Designing a minibinder against an FHA domain from a Thermoleophilia bacterium

The chemical problem at this site was how to grip a surface made mostly of loops, where a few greasy side chains sat among charged and polar ones. A binder had to cover the former without stranding the latter away from water. The target was an FHA domain-containing protein from a Thermoleophilia bacterium, and the binder was 90 residues long. All structures and binding changes here came from computation on predicted interfaces, not from measurement.

Target sequence: MHCTNCGHQNTEDANYCAKCGSYLVAESHTGTIAMPLPGVGRDPESHVPVEPSGGQGAALVIRSGGGRAGERFRINDKTTIGRSPSSDVFLDDITVSREHAVVYNDASSVRVEDRASLNGTFVNHERVEKCTLVHGDEIQIGKYKLTYLED

Starting binder: SPYWVILYQGDDGKNYPIPYYEDENGNNEVLRVFASEKVARRYVEAYKADLGDEYTVSLSKMSKEEILEAVKGQPDRLPDGDVYKIELVR

This is the structural model for those sequences.
């Protein structure tokens, strides 16, 4: 069975891709046990205003996770995101892969690419392998939620 | 019936299931459990390759009740800590 998201060859008994974490089987999560998360609200009214980047080009801003809301990272030609201390956006948590994702800025567009992370990269609630970013997009990497901003 | 669960050792020396997050209308923590040891070991190898020596990763056979008890008190959990979405990987 190959992953329709990243192409990795998985065993036929896999429900999730061993490489990208994408769901492999549309029919068959038997035994998923949903338990509500008390006190972890979606704040459906939290409409964080999208702030301009301040005229310094594209940026990522942490909106939640690790007590780091408000931290801002400038996006250069290549900006790495991961649990590795050498990452440009360093997210130190077990839910973030060492080399989780990369953001490329080629002056005409900005895109995020997942680097075979264990938990995946989400843009606006959708798991992506690659995604062109637009101002205000929400990116989730593990427990961290970030907003993409451009000038 | 028992499930295979991938655990990490917390700073307190206790073993906890590794969480992951899925799409949100919230911070939905999902606990992945496995029907077979063979499938679980492939995931264990992926976690060990990524986590290296930063975390001690192990595999354990656990009942549903043991799993729910093991998630209590986990330091990286959301404030209430007691609620997971449990997904069975076949």
């Amino acid at each position: 069975m190959h992953c329709t998201n990243c192409g990795h060859q998985n065993t036929e008994d896999a429900n999730y891709c061993a490489k990208c974490g994408s769901y492999l089987v549309a029919e068959s999560h038997t035994g998923t046990i949903a338990m509500p998360l008390p006190g972890v609200g979606r704040d459906p009214e939290s409409h964080v205003p999208v702030e301009p980047s301040g005229g310094q080009g594209a940026a990522l801003v942490i909106r939640s996770g690790g007590g780091r809301a408000g931290e801002r990272f400038r996006i250069n030609d290549k900006t790495t995101i991961g649990r590795s201390p050498s990452s440009d956006v360093f997210l130190d948590d077990i839910t973030v892969s060492r080399e989780h994702a990369v953001v490329y800025n080629d002056a005409s567009s900005v895109r995020v690419e997942d680097r075979a992370s264990l938990n995946g990269t989400f843009v606006n609630h959708e798991r992506v392998e690659k995604c062109t970013l637009v101002h205000g997009d929400e990116i989730q990497i593990g427990k961290y939620k970030l907003t993409y901003l451009e000038d | 019936s028992p499930y295979w669960v991938i655990l990490y050792q917390g700073d307190d020396g206790k073993n906890y299931p590794i969480p992951y997050y899925e799409d949100e209308n919230g911070n939905n923590e999902v606990l992945r459990v496995f029907a077979s040891e063979k499938v679980a070991r492939r995931y264990v190898e992926a976690y060990k390759a990524d986590l290296g020596d930063e975390y001690t990763v192990s595999l354990s056979k656990m009942s549903k009740e043991e799993i729910l008890e093991a998630v209590k008190g986990q330091p990286d959990r959301l404030p209430d800590g007691d609620v997971y979405k449990i997904e069975l990987v076949r």

Each mutant was made from the best design so far and compared with it. Substitutions were always in the binder, and the residues they touched were the target's.

1. N27L and K64Y. Loop residue Asn27 only grazed the target's Lys145, and Lys64, in the second helix, had no steady contact. The pair was predicted to be neutral for binding and was not kept. The pose shifted, but Leu27 merely brushed Ser64, Gln140, Lys143 and Lys145, while Tyr64 found no partner. Probably neither hydrophobic side chain had much to bury.

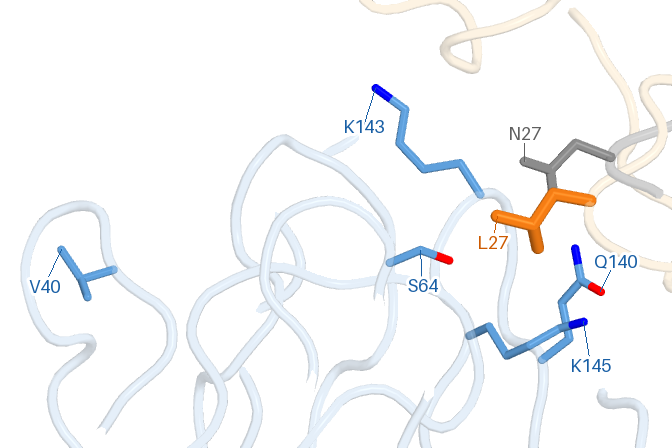
N27L near the target's Gln140, Lys143 and Lys145, with the old side chain gray, the new one orange and target residues blue. Dashes in these pictures mark polar contacts in a single prediction; the text counts only contacts that most of the models share.

2. V89N. Val89, in the last strand, had no steady contact with the target. In silico, the mutant's affinity was on par with the starting design, which stayed in place. The pose moved, but Asn89 likewise made no lasting contact, which likely explained the indifference.

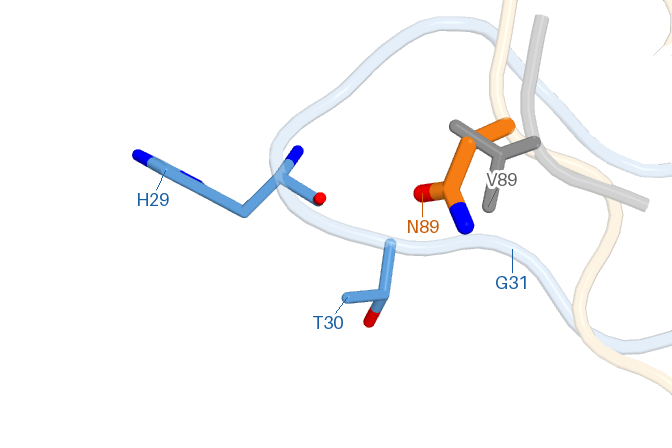
V89N with the target's His29, Thr30 and Gly31, the old binder laid onto the new pose.

3. Y20Q and D23P. In the binder's contact loop, Tyr20 lay against Asn119, while Asp23 touched Phe122 and His125 and hydrogen-bonded to the latter. The binder carrying both showed a predicted gain in affinity and became the best design so far. In a shifted pose, Gln20 hardly reached Asn119, and Pro23 gave up the hydrogen bond but rested against Phe122, His125 and Gln140. A rigid, nonpolar ring plausibly suited those aromatic neighbors better than a carboxylate, though this mutant could not separate the two substitutions.

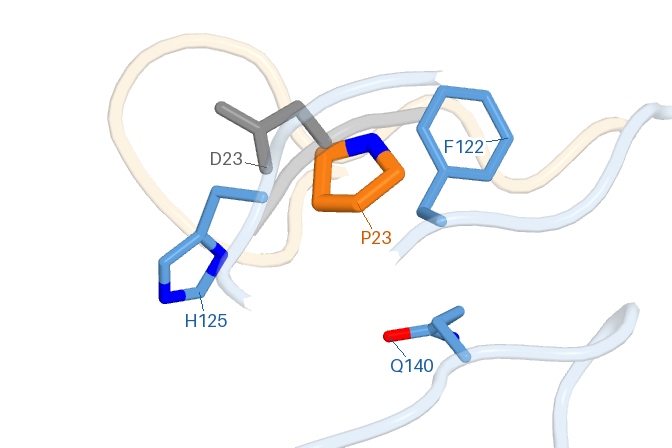
D23P with the target's Phe122, His125 and Gln140, the old binder laid onto the new pose.

4. L7E and E22N. Leu7, in the first strand, had no steady target contact, and loop residue Glu22 leaned on Phe122. The change helped predicted binding, and both were carried forward. Glu7 stayed out of the interface and Asn22 still touched Phe122. Nearby, the binder's Glu24 gained contact with Phe122 and a hydrogen bond to the backbone of Arg127, and its Asn28 bonded to Gln140. The loop may have settled better, but neither substitution could be credited alone.

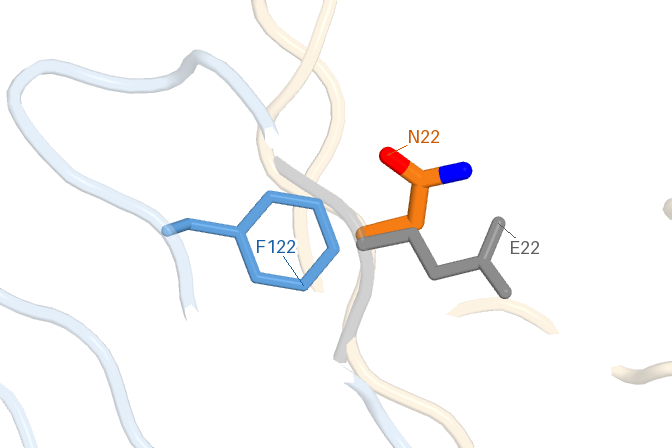
E22N beside the target's Phe122.

5. N22L and Y55E. Asn22 touched Phe122, and Tyr55, in the loop after the first helix, helped cover Ile94. Computed affinity declined sharply, and the mutant was dropped. No reliable pose emerged, so there were no new contacts to read. Putting a charge beside the hydrophobic Ile94 and the acidic Asp93 was a plausible cause, although Leu22 could also have contributed.

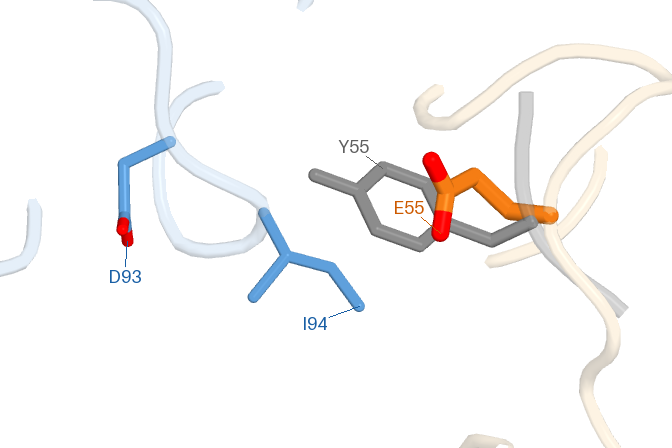
Y55E with the target's Asp93 and Ile94, the mutant laid onto the earlier design's pose.

6. I18L and Y21F. Loop residue Ile18 sat against Ile94. Tyr21 lay across Thr95, Gly142 and Lys143, and its backbone hydrogen-bonded to Asn119. The mutant showed a large predicted loss of affinity and was discarded. Both new side chains kept their packing partners, but the pose shifted and the Asn119 bond disappeared. The binder's Asn22 also left Phe122, Pro23 left His125, and Glu24 lost its bond to Arg127. Either the altered branching or the missing hydroxyl may have displaced the loop.

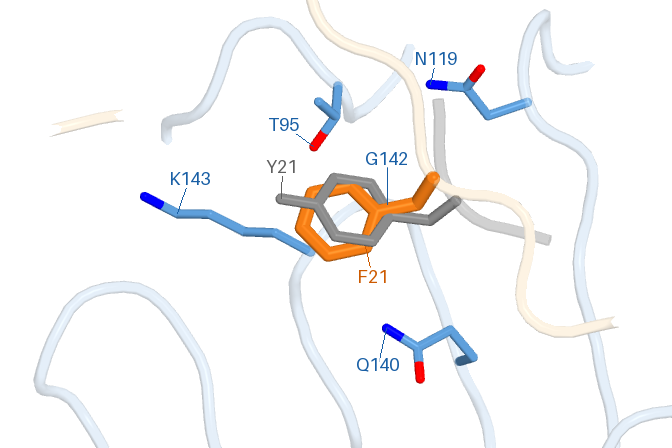
Y21F with the target's Thr95, Asn119, Gly142 and Lys143.

7. Y21R. This time Tyr21, resting on Thr95, Gly142 and Lys143, was replaced alone. The substitution badly hurt predicted binding, so tyrosine stayed. Arg21 reached the same residues in a shifted pose, without the backbone bond to Asn119. The binder's Leu78 picked up Lys143, but its Asn28 lost Gln140 and its Asp50 no longer packed against Arg98. A flexible cation beside Lys143 was probably a poor stand-in for a flat ring.

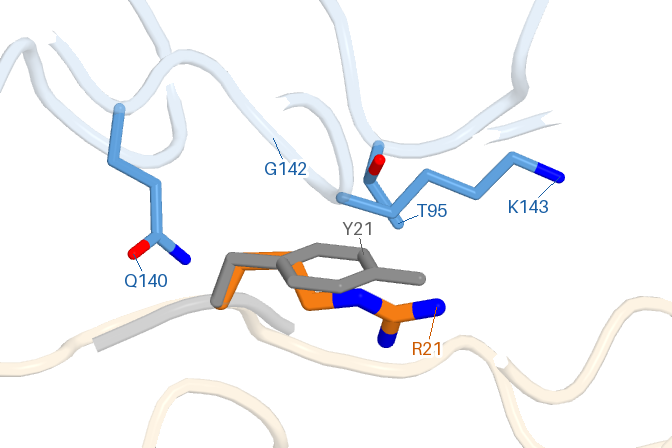
Y21R with the target's Thr95, Gly142 and Lys143, the old binder laid onto the new pose.

8. P19N and E24D. Pro19 covered Ile94 and Thr95, while Glu24 touched Phe122 and bonded to the Arg127 backbone. In silico, affinity fell far below the best design so far, and neither was kept. Asn19 only skimmed Thr95, and Asp24 had no steady contact. The binder's Gln20 and Tyr47 gained contacts with Asn119, but its Asn22 and Asn28 lost their partners. Aspartate may have been too short, and removing proline may have loosened the loop.

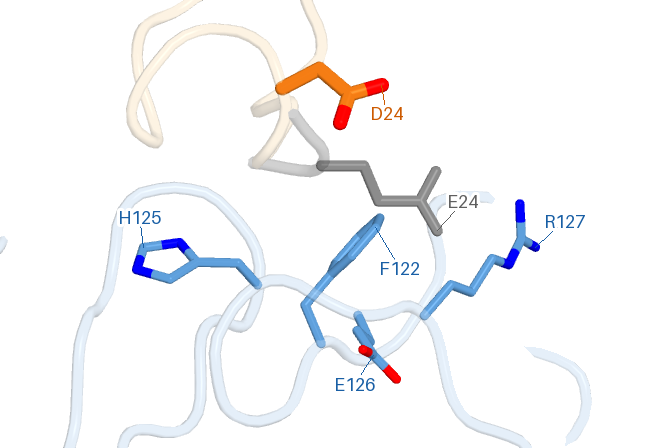
E24D with the target's Phe122, His125, Glu126 and Arg127.

9. Y47H and D50A. Both positions were in the first helix, where Tyr47 lay against Leu118. Asp50 formed a salt bridge with Arg83, made hydrogen bonds involving backbone with Arg83 and Arg98, and touched Ser97 and Leu118. The binder carrying both suffered a large loss of modelled affinity and was set aside. It had no trustworthy pose. Alanine could not have replaced that polar network, and histidine offered Leu118 less hydrophobic surface, so either could have been responsible.

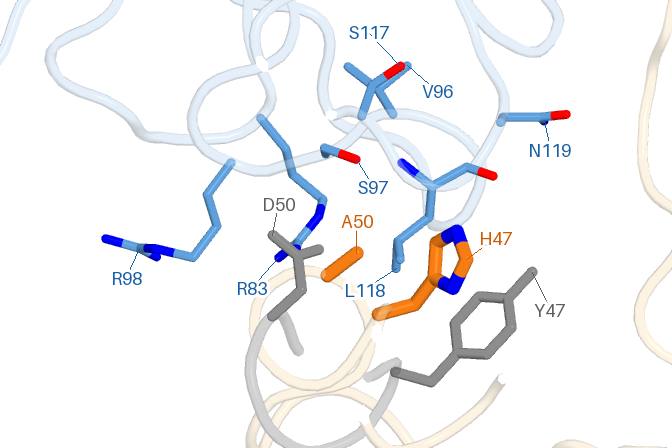
D50A and Y47H with the target's Arg83, Ser97, Arg98 and Leu118, the mutant laid onto the earlier design's pose.

10. Q20Y. Gln20 made only glancing contact with Leu118 and Asn119. Restoring the original tyrosine helped predicted binding and was carried forward. Tyr20 again lay against Asn119, probably because a broad ring offered more surface than glutamine. In hindsight, this suggested that D23P had driven the gain in mutant 3.

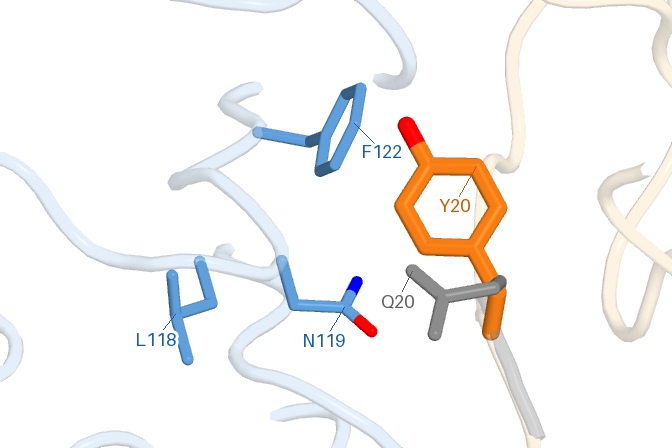
Q20Y with the target's Leu118, Asn119 and Phe122.

11. I18V and Y55S. Ile18 and Tyr55 both pressed against Ile94. Computed affinity declined steeply, and the pair was not retained. Val18 still touched Ile94, but Ser55 had no steady contact. The binder also lost the contacts of Asn22 with Phe122 and Asn28 with Gln140, along with Glu54's salt bridge to Arg83. Shrinking both side chains probably left Ile94 poorly enclosed.

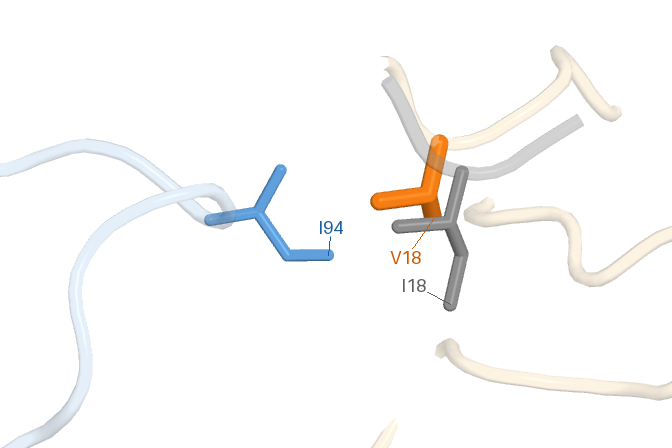
I18V beside the target's Ile94.

12. Y8V and L51F. Tyr8, in the first strand, and Leu51, in the first helix, also bordered Ile94. The mutant showed a predicted gain in affinity and became the best design so far. Both new residues kept that contact, and Phe51 additionally reached Arg83. The binder's Arg32 gained a hydrogen bond to the Leu118 backbone, while its Pro19 left Thr95 and its Glu54 lost a salt bridge to Arg98. Trading bulk between the two positions may have improved the fit, but their separate effects were unknown.

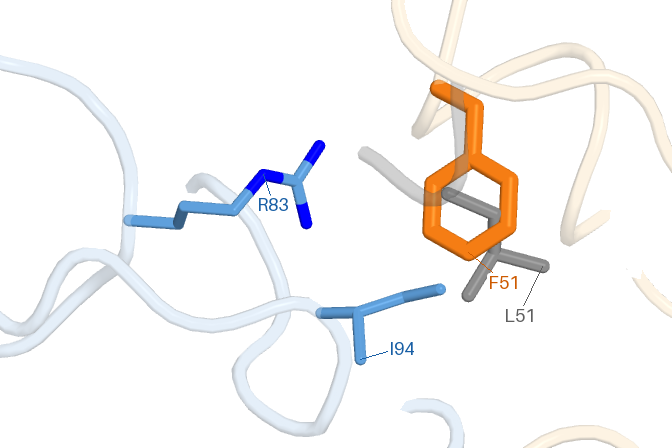
L51F with the target's Arg83 and Ile94.

13. N28R. Loop residue Asn28 hydrogen-bonded to Gln140. The substitution hurt predicted binding severely and was dropped. Arg28 found no steady partner, the pose shifted, and the binder's Glu24 lost both Phe122 and Arg127. The short amide had probably helped hold the loop in place, a job ill suited to a long cation near the target's Lys145.

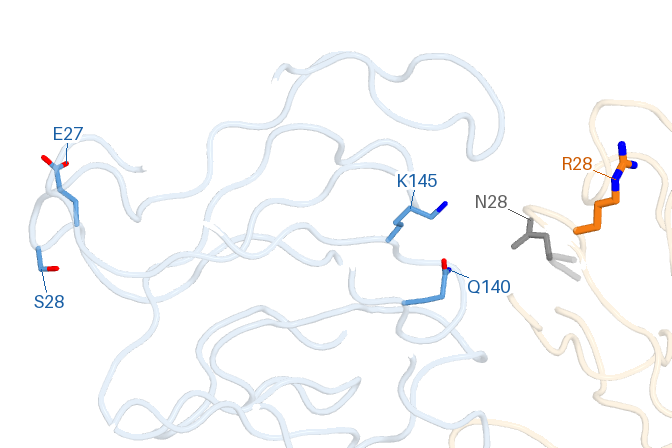
N28R with the target's Gln140 and Lys145.

14. E24Q. Glu24 touched Phe122 and bonded to the Arg127 backbone. In silico, affinity was on par with the best design so far, so glutamate stayed. In a shifted pose, Gln24 kept Phe122 and hydrogen-bonded to Glu126 instead. Length and hydrogen bonding appeared to matter more here than charge.

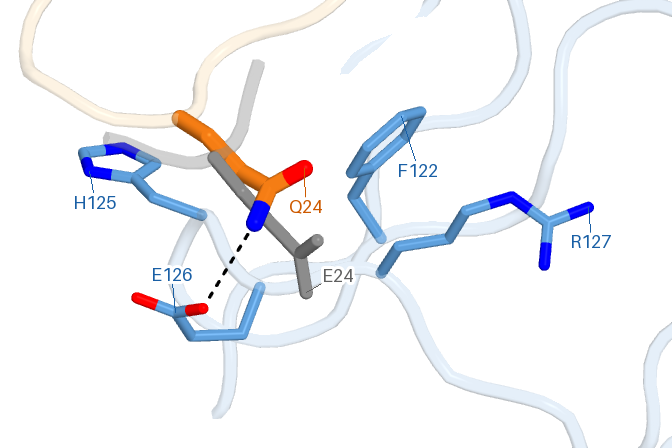
E24Q with the target's Phe122, Glu126 and Arg127.

15. P23L and E24D. Pro23 rested against Phe122, His125 and Gln140, next to Glu24 and its contacts with Phe122 and Arg127. The binder carrying both showed a large predicted loss of affinity and was not kept. The pose shifted, Leu23 retained only Phe122, and Asp24 just grazed His125. The binder's Pro19 regained Thr95, but its Asn28 lost Gln140. Lost rigidity and shorter reach were both plausible causes, since E24D was never tested alone.

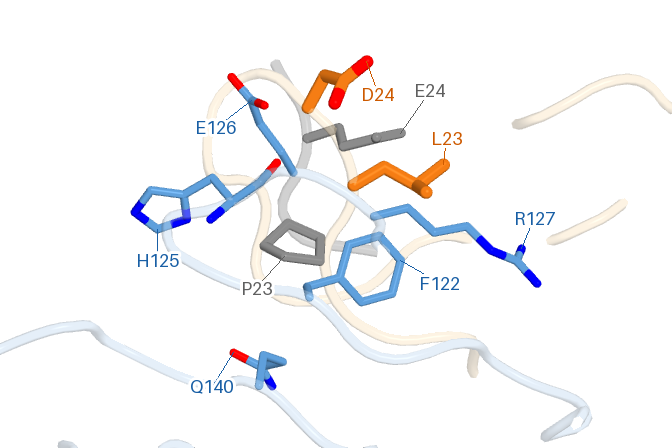
P23L and E24D with the target's Phe122, His125, Arg127 and Gln140.

The best design overall was mutant 12, which differed from the start by L7E, Y8V, E22N, D23P and L51F. It had a confidently modelled interface and was predicted to bind far better than the starting binder.

Final binder: SPYWVIEVQGDDGKNYPIPYYNPENGNNEVLRVFASEKVARRYVEAYKADFGDEYTVSLSKMSKEEILEAVKGQPDRLPDGDVYKIELVR

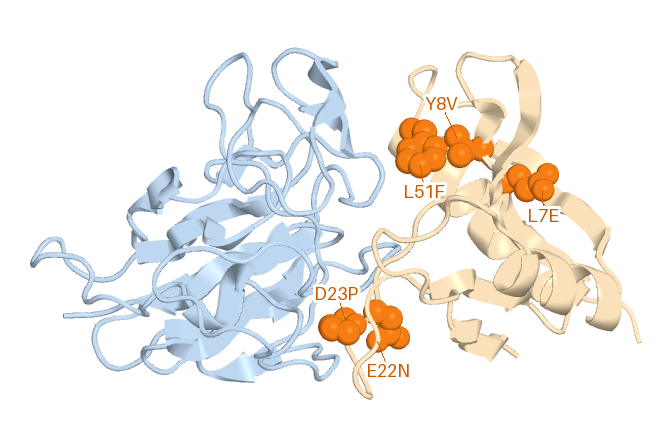
The final complex, with the target pale blue, the binder pale orange and side chains that differ from the start as orange spheres.

The predictions favored a hydrophobic enclosure for the target's Ile94, built from the binder's Val8, Ile18, Pro19, Phe51 and Tyr55. Beside it, they favored acids facing the target's Arg83, supplied by Asp50 and Glu54, with Tyr47 covering the target's Leu118. Several of these roles rested only on contacts or paired substitutions.

In the binder's contact loop, the predictions favored tyrosines at 20 and 21, against the target's Asn119 and its Thr95, Gly142 and Lys143 surface. Around the target's Phe122 they favored Asn22, a rigid Pro23 and a side chain of glutamate or glutamine length at 24, followed by the short amide of Asn28 bonding to the target's Gln140. The clearest thing to avoid was arginine at binder position 21 or 28. Paired substitutions also cautioned against aspartate at 24, a small or charged residue at 55, and removing the acid at 50, while those tried at 27, 64 and 89 brought no predicted benefit.